Tuning a minibinder against a Serratia CPXCG protein

The binder covers a surface of the CPXCG motif-containing cysteine-rich protein from Serratia where strands rich in leucine and valine, with one tryptophan, meet loops and short helices bearing acidic side chains. The binder is an 85-residue helical protein that meets this surface mainly with its first, third and fourth helices.

Target sequence: MTINCRNPRCNAPVERLALVQANVTQTPEFGDWIVDLVLACPECGQQYATALANSDLQPIHSEAYDD

Starting binder: SSSPAEVAYFKAKNRDFAEKLAEFLAKKGFSPSSSPEELIRALEAAESGYFRVMAAKIKNEAGVSDDEAKRIVAEVVKAMMRELQ

The two are predicted to dock like this:
Amino acid sequence: MTINCRNPRCNAPVERLALVQANVTQTPEFGDWIVDLVLACPECGQQYATALANSDLQPIHSEAYDD
Amino acid sequence: SSSPAEVAYFKAKNRDFAEKLAEFLAKKGFSPSSSPEELIRALEAAESGYFRVMAAKIKNEAGVSDDEAKRIVAEVVKAMMRELQ
């Protein structure tokens, strides 16, 4: 899977953006968390911000594991 | 687009994963000041299923590498450890 860098001076197709930084902030509800991600195009270095909330994480096949 | 009920379920489930990991690490003597690398090593040595599942979910949603996903999990767990203190 590829995506195109949205920097108009780059527009390179890249397989993924590189993680630069992850900061966790909590919401007022039950200490729910949001991860603020800074990602970068590996070709031009343009940074992009996105967020993952704990509600965005979809179930996977093996969720029955316990430690 | 998820329904409100699904959103609530996902939040509770993923919070439970993070809380379980934080409790495990706290019992092992780690703290919110521990480095992400220390936490990852401990979780991998324990062969933690909760760690593996959370990392896989984050990798799927963020499109990052395996190592980057593990680091994000460690940051979430550190934040949870602070809350439990």

Every structure and binding effect described here is predicted by computation, and none is measured. Each candidate is compared with its parent, the best design up to that point. Mutations are always in the binder, and target residues are labelled as such.

Candidate 1. What is the expected affinity change for the A79W variant? Result: An increase. In helix 4, A79 touches target V24 and makes a backbone hydrogen bond to target Q26. Tryptophan gives up that bond but lies against target V24, Q26, D32 and W33. Its broad ring plausibly covers surface that a methyl group cannot reach. Elsewhere, binder K13 gains contact with target Y65. This candidate becomes the parent.

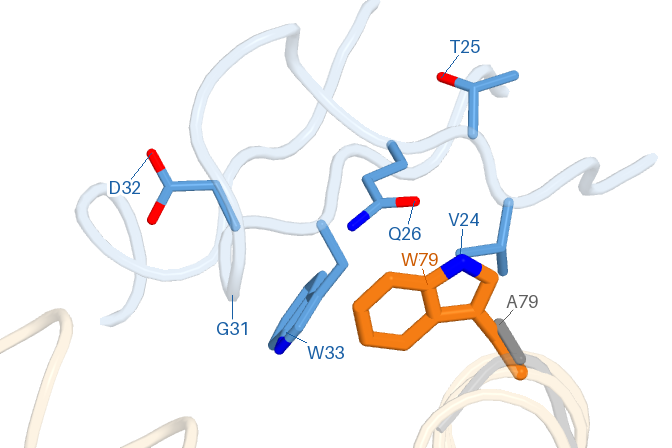
A79W beside target V24, Q26, D32 and W33, with the old side chain gray, the new one orange and target residues blue. Dashes in these pictures mark polar contacts in a single prediction; the text goes by what most predictions agree on, which may be fewer bonds.

Candidate 2. For predicted binding, is the E47R/R52H/S65V variant an upgrade or a downgrade? Result: A large downgrade. Loop residues E47 and S65 only graze target D67 and R16, respectively, and R52 in helix 3 grazes target A64. The variant cannot be placed reliably on the target. Such faint contacts do not explain the loss, and no single mutation can be blamed.

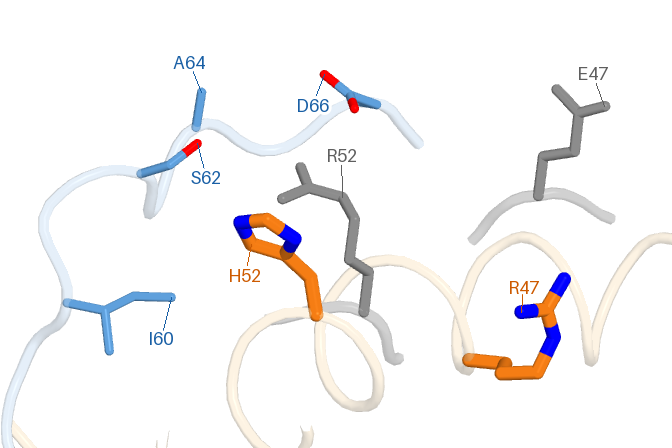
R52H and E47R overlaid on the parent's pose, near target I60, S62, A64 and D66.

Candidate 3. Claim: the I58M variant and the parent are predicted to bind about equally. True or false? Result: False; the variant is predicted to bind far worse. I58 in helix 3 rests against target L52 and L57. Methionine is also hydrophobic, but unbranched and more flexible, and no dependable complex emerges. Altered packing may matter in this parent, though the contacts cannot establish that.

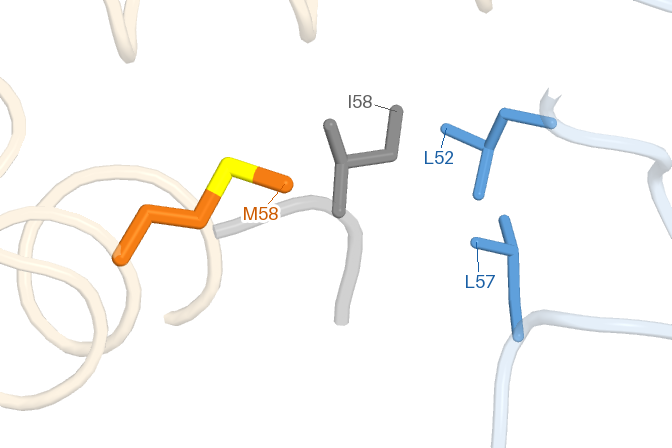
I58M overlaid on the parent's pose, beside target L52 and L57.

Candidate 4. Should the K11G/I58M pair be avoided? Result: In this parent, yes; predicted binding drops sharply. K11 in helix 1 forms a salt bridge with target D32 and touches target N54 and S55. Glycine removes that side chain, and the binder's position is uncertain. Since I58M alone already does as much, the role of K11G cannot be read here.

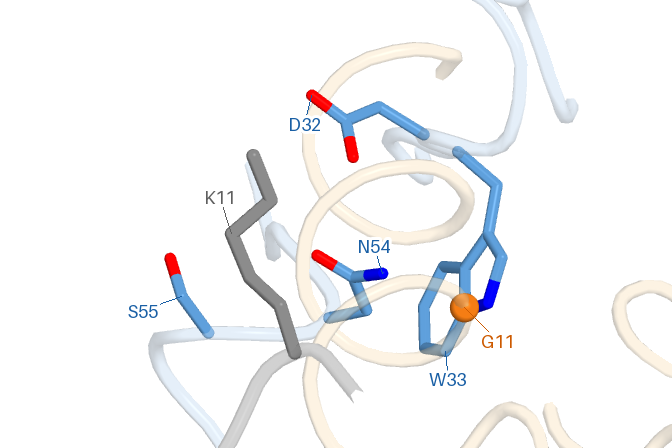
K11G overlaid on the parent's pose, near target D32, N54 and S55.

Candidate 5. What is the expected affinity change for the R52Y/K57H variant? Result: A large decrease, with no trustworthy binding arrangement. Both sites are in helix 3. R52 hardly reaches target A64, but K57 lies against target L57 and pairs with target E63. Histidine is shorter and mostly uncharged, so losing that salt bridge is a reasonable suspect, although R52Y may contribute.

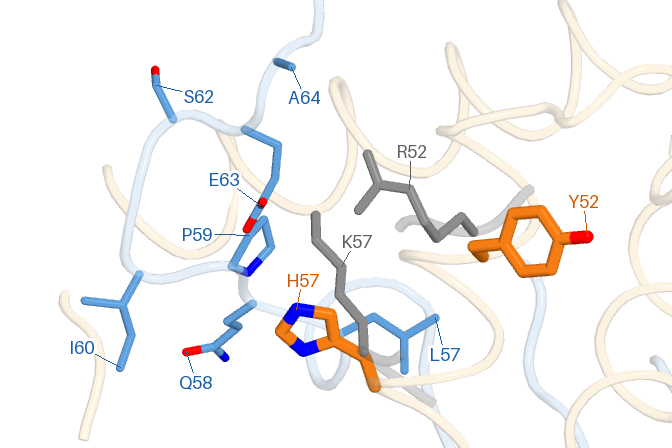
K57H and R52Y near target L57, P59, E63 and A64.

Candidate 6. For predicted binding, is the F17L/R52L/G63I variant an upgrade or a downgrade? Result: A steep downgrade. F17 in helix 1 contacts target Y65, while R52 and the loop residue G63 just brush target A64 and R16, respectively. The variant finds no convincing placement. Leucine loses the aromatic ring at 17, and isoleucine may restrict a loop that glycine lets bend. All three candidates replacing R52 fare poorly, but none changes it alone.

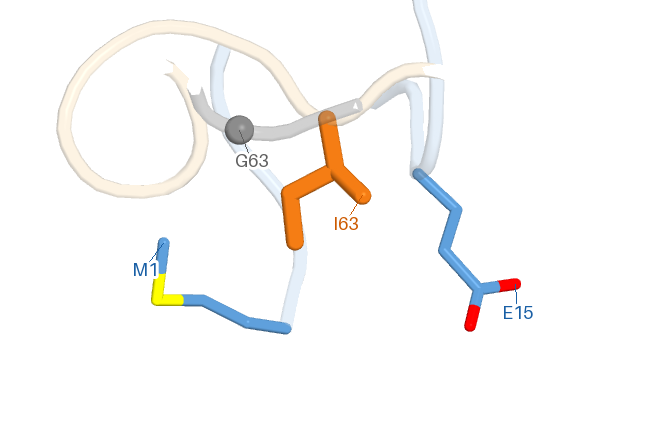
G63I near target M1 and E15.

Candidate 7. Claim: the K11G variant and the parent are predicted to bind about equally. True or false? Result: False; expected binding is much weaker, and the model cannot settle on a complex. Glycine cannot keep the lysine's salt bridge to target D32, and it tends to loosen helices. Either cost could matter in this particular parent.

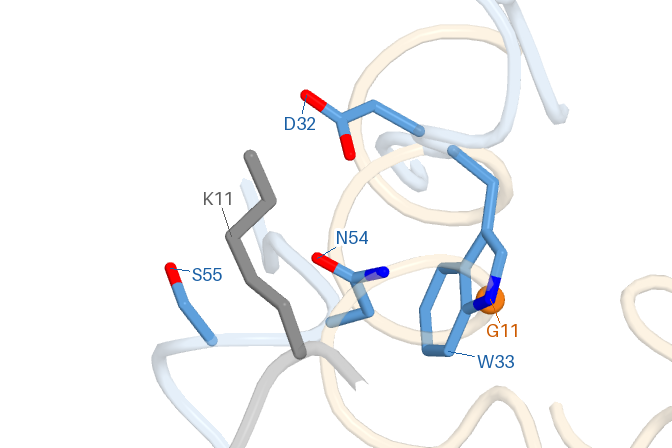
K11G overlaid on the parent's pose, beside target D32, W33, N54 and S55.

Candidate 8. Should the K11G/S33D/I58M combination be avoided? Result: No, it boosts predicted binding. G11 trades the salt bridge for a backbone hydrogen bond to target N54, and M58 keeps contact with target L57 but leaves target L52. Binder E61 gains target Q58, binder G63 forms a backbone-to-backbone hydrogen bond with target L17, and binder K13 loses target Y65. Only S33D separates this from candidate 4, so it makes the difference in this background. Yet that loop position has no lasting target contact as serine or aspartate, so the effect is presumably indirect. All three mutations carry forward.

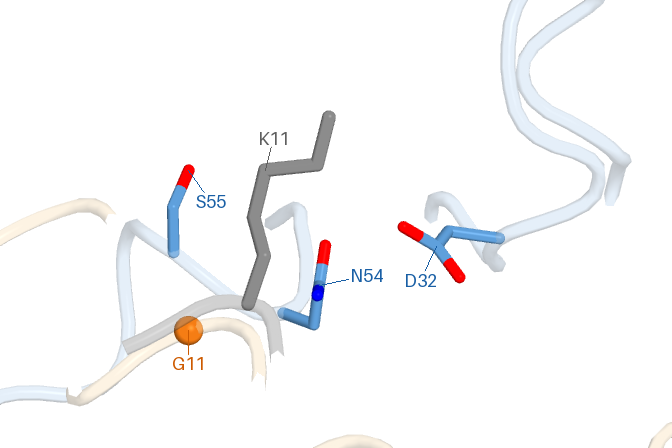
K11G beside target D32, N54 and S55.

Candidate 9. What is the expected affinity change for the N14W/M54W/I72W variant? Result: A large decrease. N14 in helix 1 hydrogen-bonds to the backbone of target N54 and L57. M54 in helix 3 contacts target W33 and L57, and I72 in helix 4 fits against target L19, V35 and L37. With the tryptophans, no reliable pose remains. They probably crowd sites that are already filled, and asparagine's amide is lost too, but the individual costs are unknown.

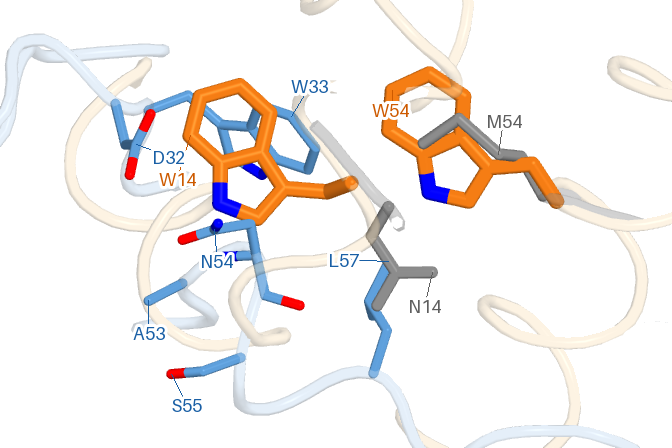
N14W and M54W overlaid on the parent's pose, near target W33, N54 and L57.

Candidate 10. For predicted binding, is the K57R/V64Q variant an upgrade or a downgrade? Result: A major downgrade, with the binder's placement in doubt. K57 lies along target L57 and P59 and pairs with target E63. Loop residue V64 skims target R16, L17, L19 and L39. Arginine keeps the charge, so charge alone does not explain this. Its bulkier tip, or a polar glutamine beside those leucines, may fit badly.

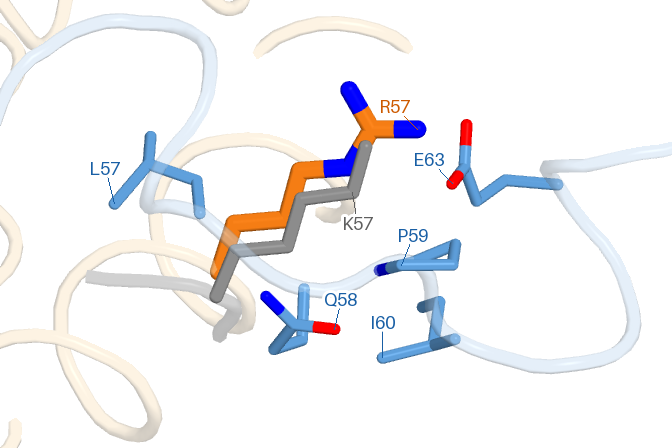
K57R overlaid on the parent's pose, beside target L57, P59 and E63.

Candidate 11. Claim: the K13S/V53Q variant and the parent are predicted to bind about equally. True or false? Result: False; modelled binding is far worse, with no clear docking arrangement. K13 in helix 1 only brushes target E63 and Y65, whereas V53 in helix 3 sits against target I60 and E63. Glutamine may suit that isoleucine poorly, but serine also removes a positive charge near an acid, so either could be responsible.

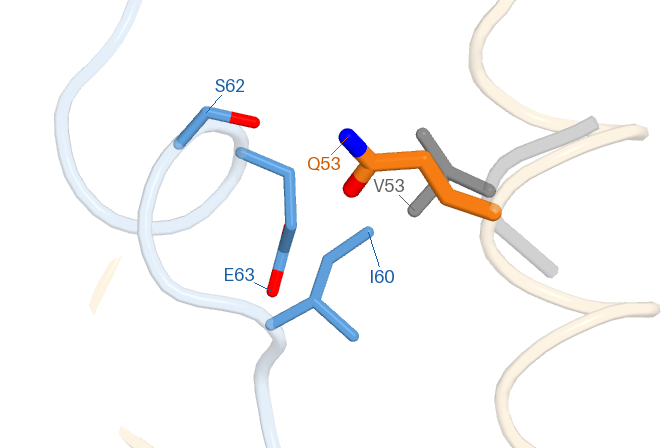
V53Q overlaid on the parent's pose, beside target I60, S62 and E63.

Candidate 12. Should the V7L/E68D pair be avoided? Result: No, expected binding improves. Position 7 in helix 1 only grazes target S55 with either residue. In helix 4, D68 touches target L19 and hydrogen-bonds to its backbone, just as E68 does. Binder V64 now packs against target L39. The shorter acid might let that loop settle closer, and leucine favors helices more than valine does, but neither mutation is tested alone. Both carry forward.

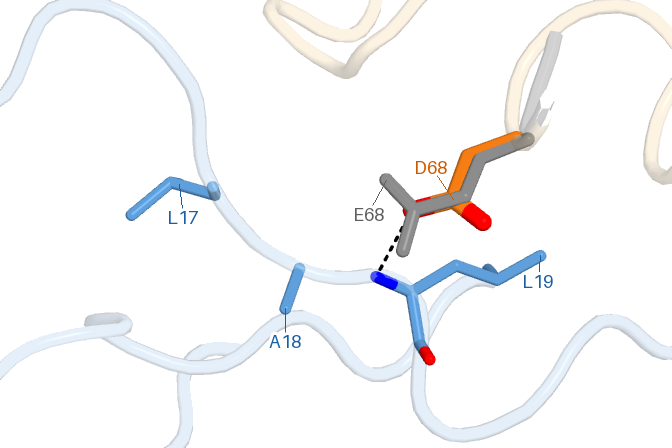
E68D beside target L17, A18 and L19.

Candidate 13. What is the expected affinity change for the F10M/L84W variant? Result: A sharp decrease, and the modelled complex is unreliable. F10 in helix 1 rests on target P59, while L84 at the end of helix 4 scarcely meets target F30. Aromatic rings stack well on proline, which methionine may not reproduce. The added bulk at 84 could also be at fault.

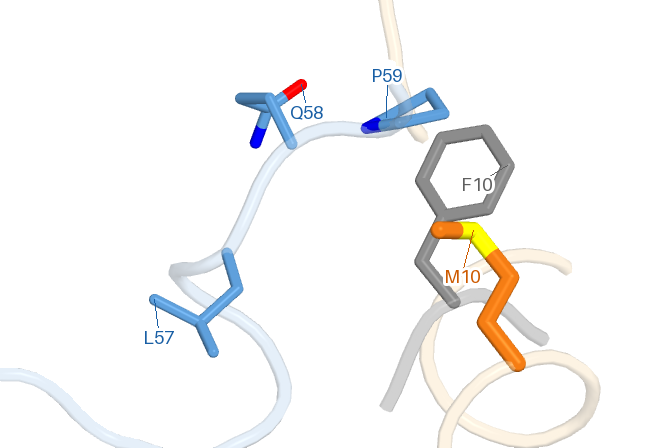
F10M overlaid on the parent's pose, near target L57, Q58 and P59.

Candidate 14. For predicted binding, is the K13E/R71N variant an upgrade or a downgrade? Result: A large downgrade, leaving no credible pose. In this parent, K13 forms a salt bridge with target E63, and R71 in helix 4 lightly touches target L19. Glutamate would turn that attraction into repulsion. This is the likelier cause, though R71N is not ruled out.

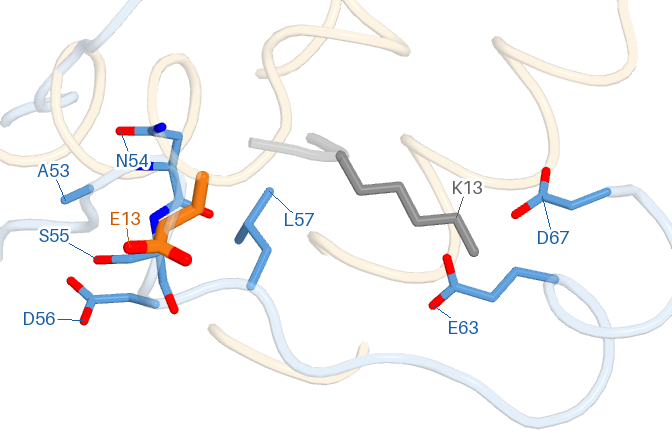
K13E overlaid on the parent's pose, near target D56, E63 and D67.

Candidate 15. Claim: the A62L variant and the parent are predicted to bind about equally. True or false? Result: False; the variant is predicted to bind worse. A62 in helix 3 barely reaches target L37, L39 and L52. Leucine packs against target L37 and L52, and binder M58 regains target L52. The extra hydrophobic contact looks helpful and does not explain the decline; strain from the larger side chain is one possibility.

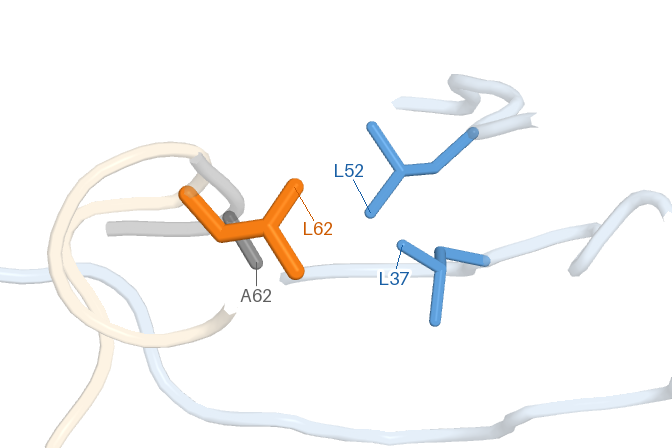
A62L beside target L37 and L52.

Candidate 16. Should the K59D/I72L pair be avoided? Result: Yes, predicted binding falls steeply, and the binder has no well-defined position. K59 in helix 3 sits near the like-charged target R16, so aspartate looks attractive, but it is a poor helix former. Leucine at 72 stays hydrophobic yet changes the branching that meets target L19, V35 and L37. Either mutation could account for the loss.

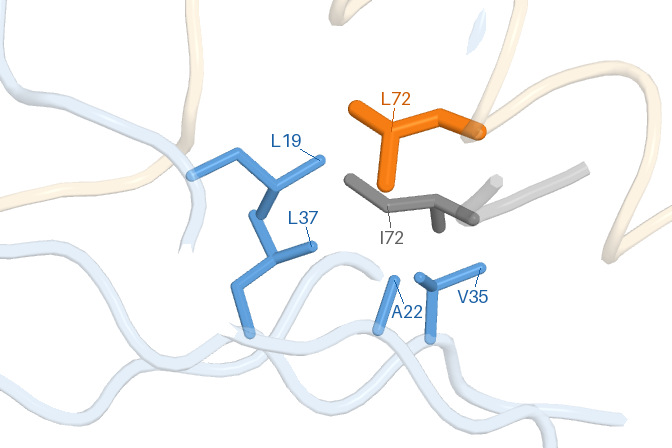
I72L overlaid on the parent's pose, beside target L19, V35 and L37.

The best design is candidate 12, which carries V7L, K11G, S33D, I58M, E68D and A79W. It is predicted to bind far better than the starting design, with a confidently modelled interface.

Final binder: SSSPAELAYFGAKNRDFAEKLAEFLAKKGFSPDSSPEELIRALEAAESGYFRVMAAKMKNEAGVSDDDAKRIVAEVVKWMMRELQ

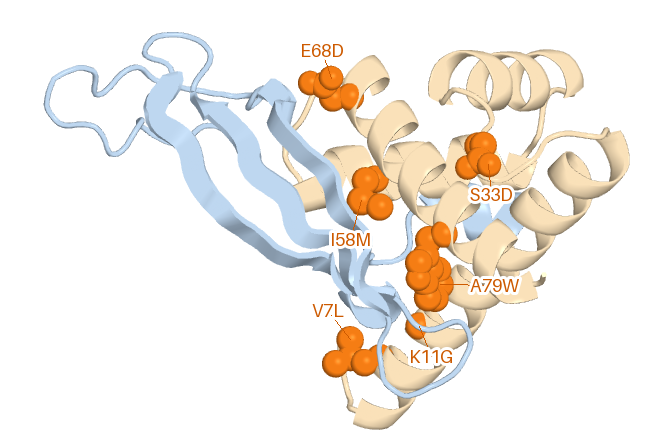
The whole final complex, with the target pale blue, the binder pale orange and side chains that differ from the start as orange spheres.

The predictions favor a binder that covers the target's hydrophobic strands with well-fitted side chains. Binder W79, the clearest single gain, spreads over target V24 and W33. Binder I72 meets target L19, V35 and L37, and binder M54 and V76 also contact target W33. Farther along, the favored design places M58 on target L57, F10 on target P59 and V53 on target I60.

Around this packing, the predictions favor positive charge facing the target's acids: binder K13 and K57 at target E63, binder R15 at target D32, and binder R52 at target D66. Binder N14, G63 and D68 hydrogen-bond to the target's backbone. Most of these preferences are inferred from contacts and grouped mutations.

The predictions disfavor leucine at binder position 62, tryptophans placed together at 14, 54 and 72, and combinations that strip the positive charge from 13 or 57. They also disfavor K11G and I58M, separately or paired, without S33D, so those three are best kept together.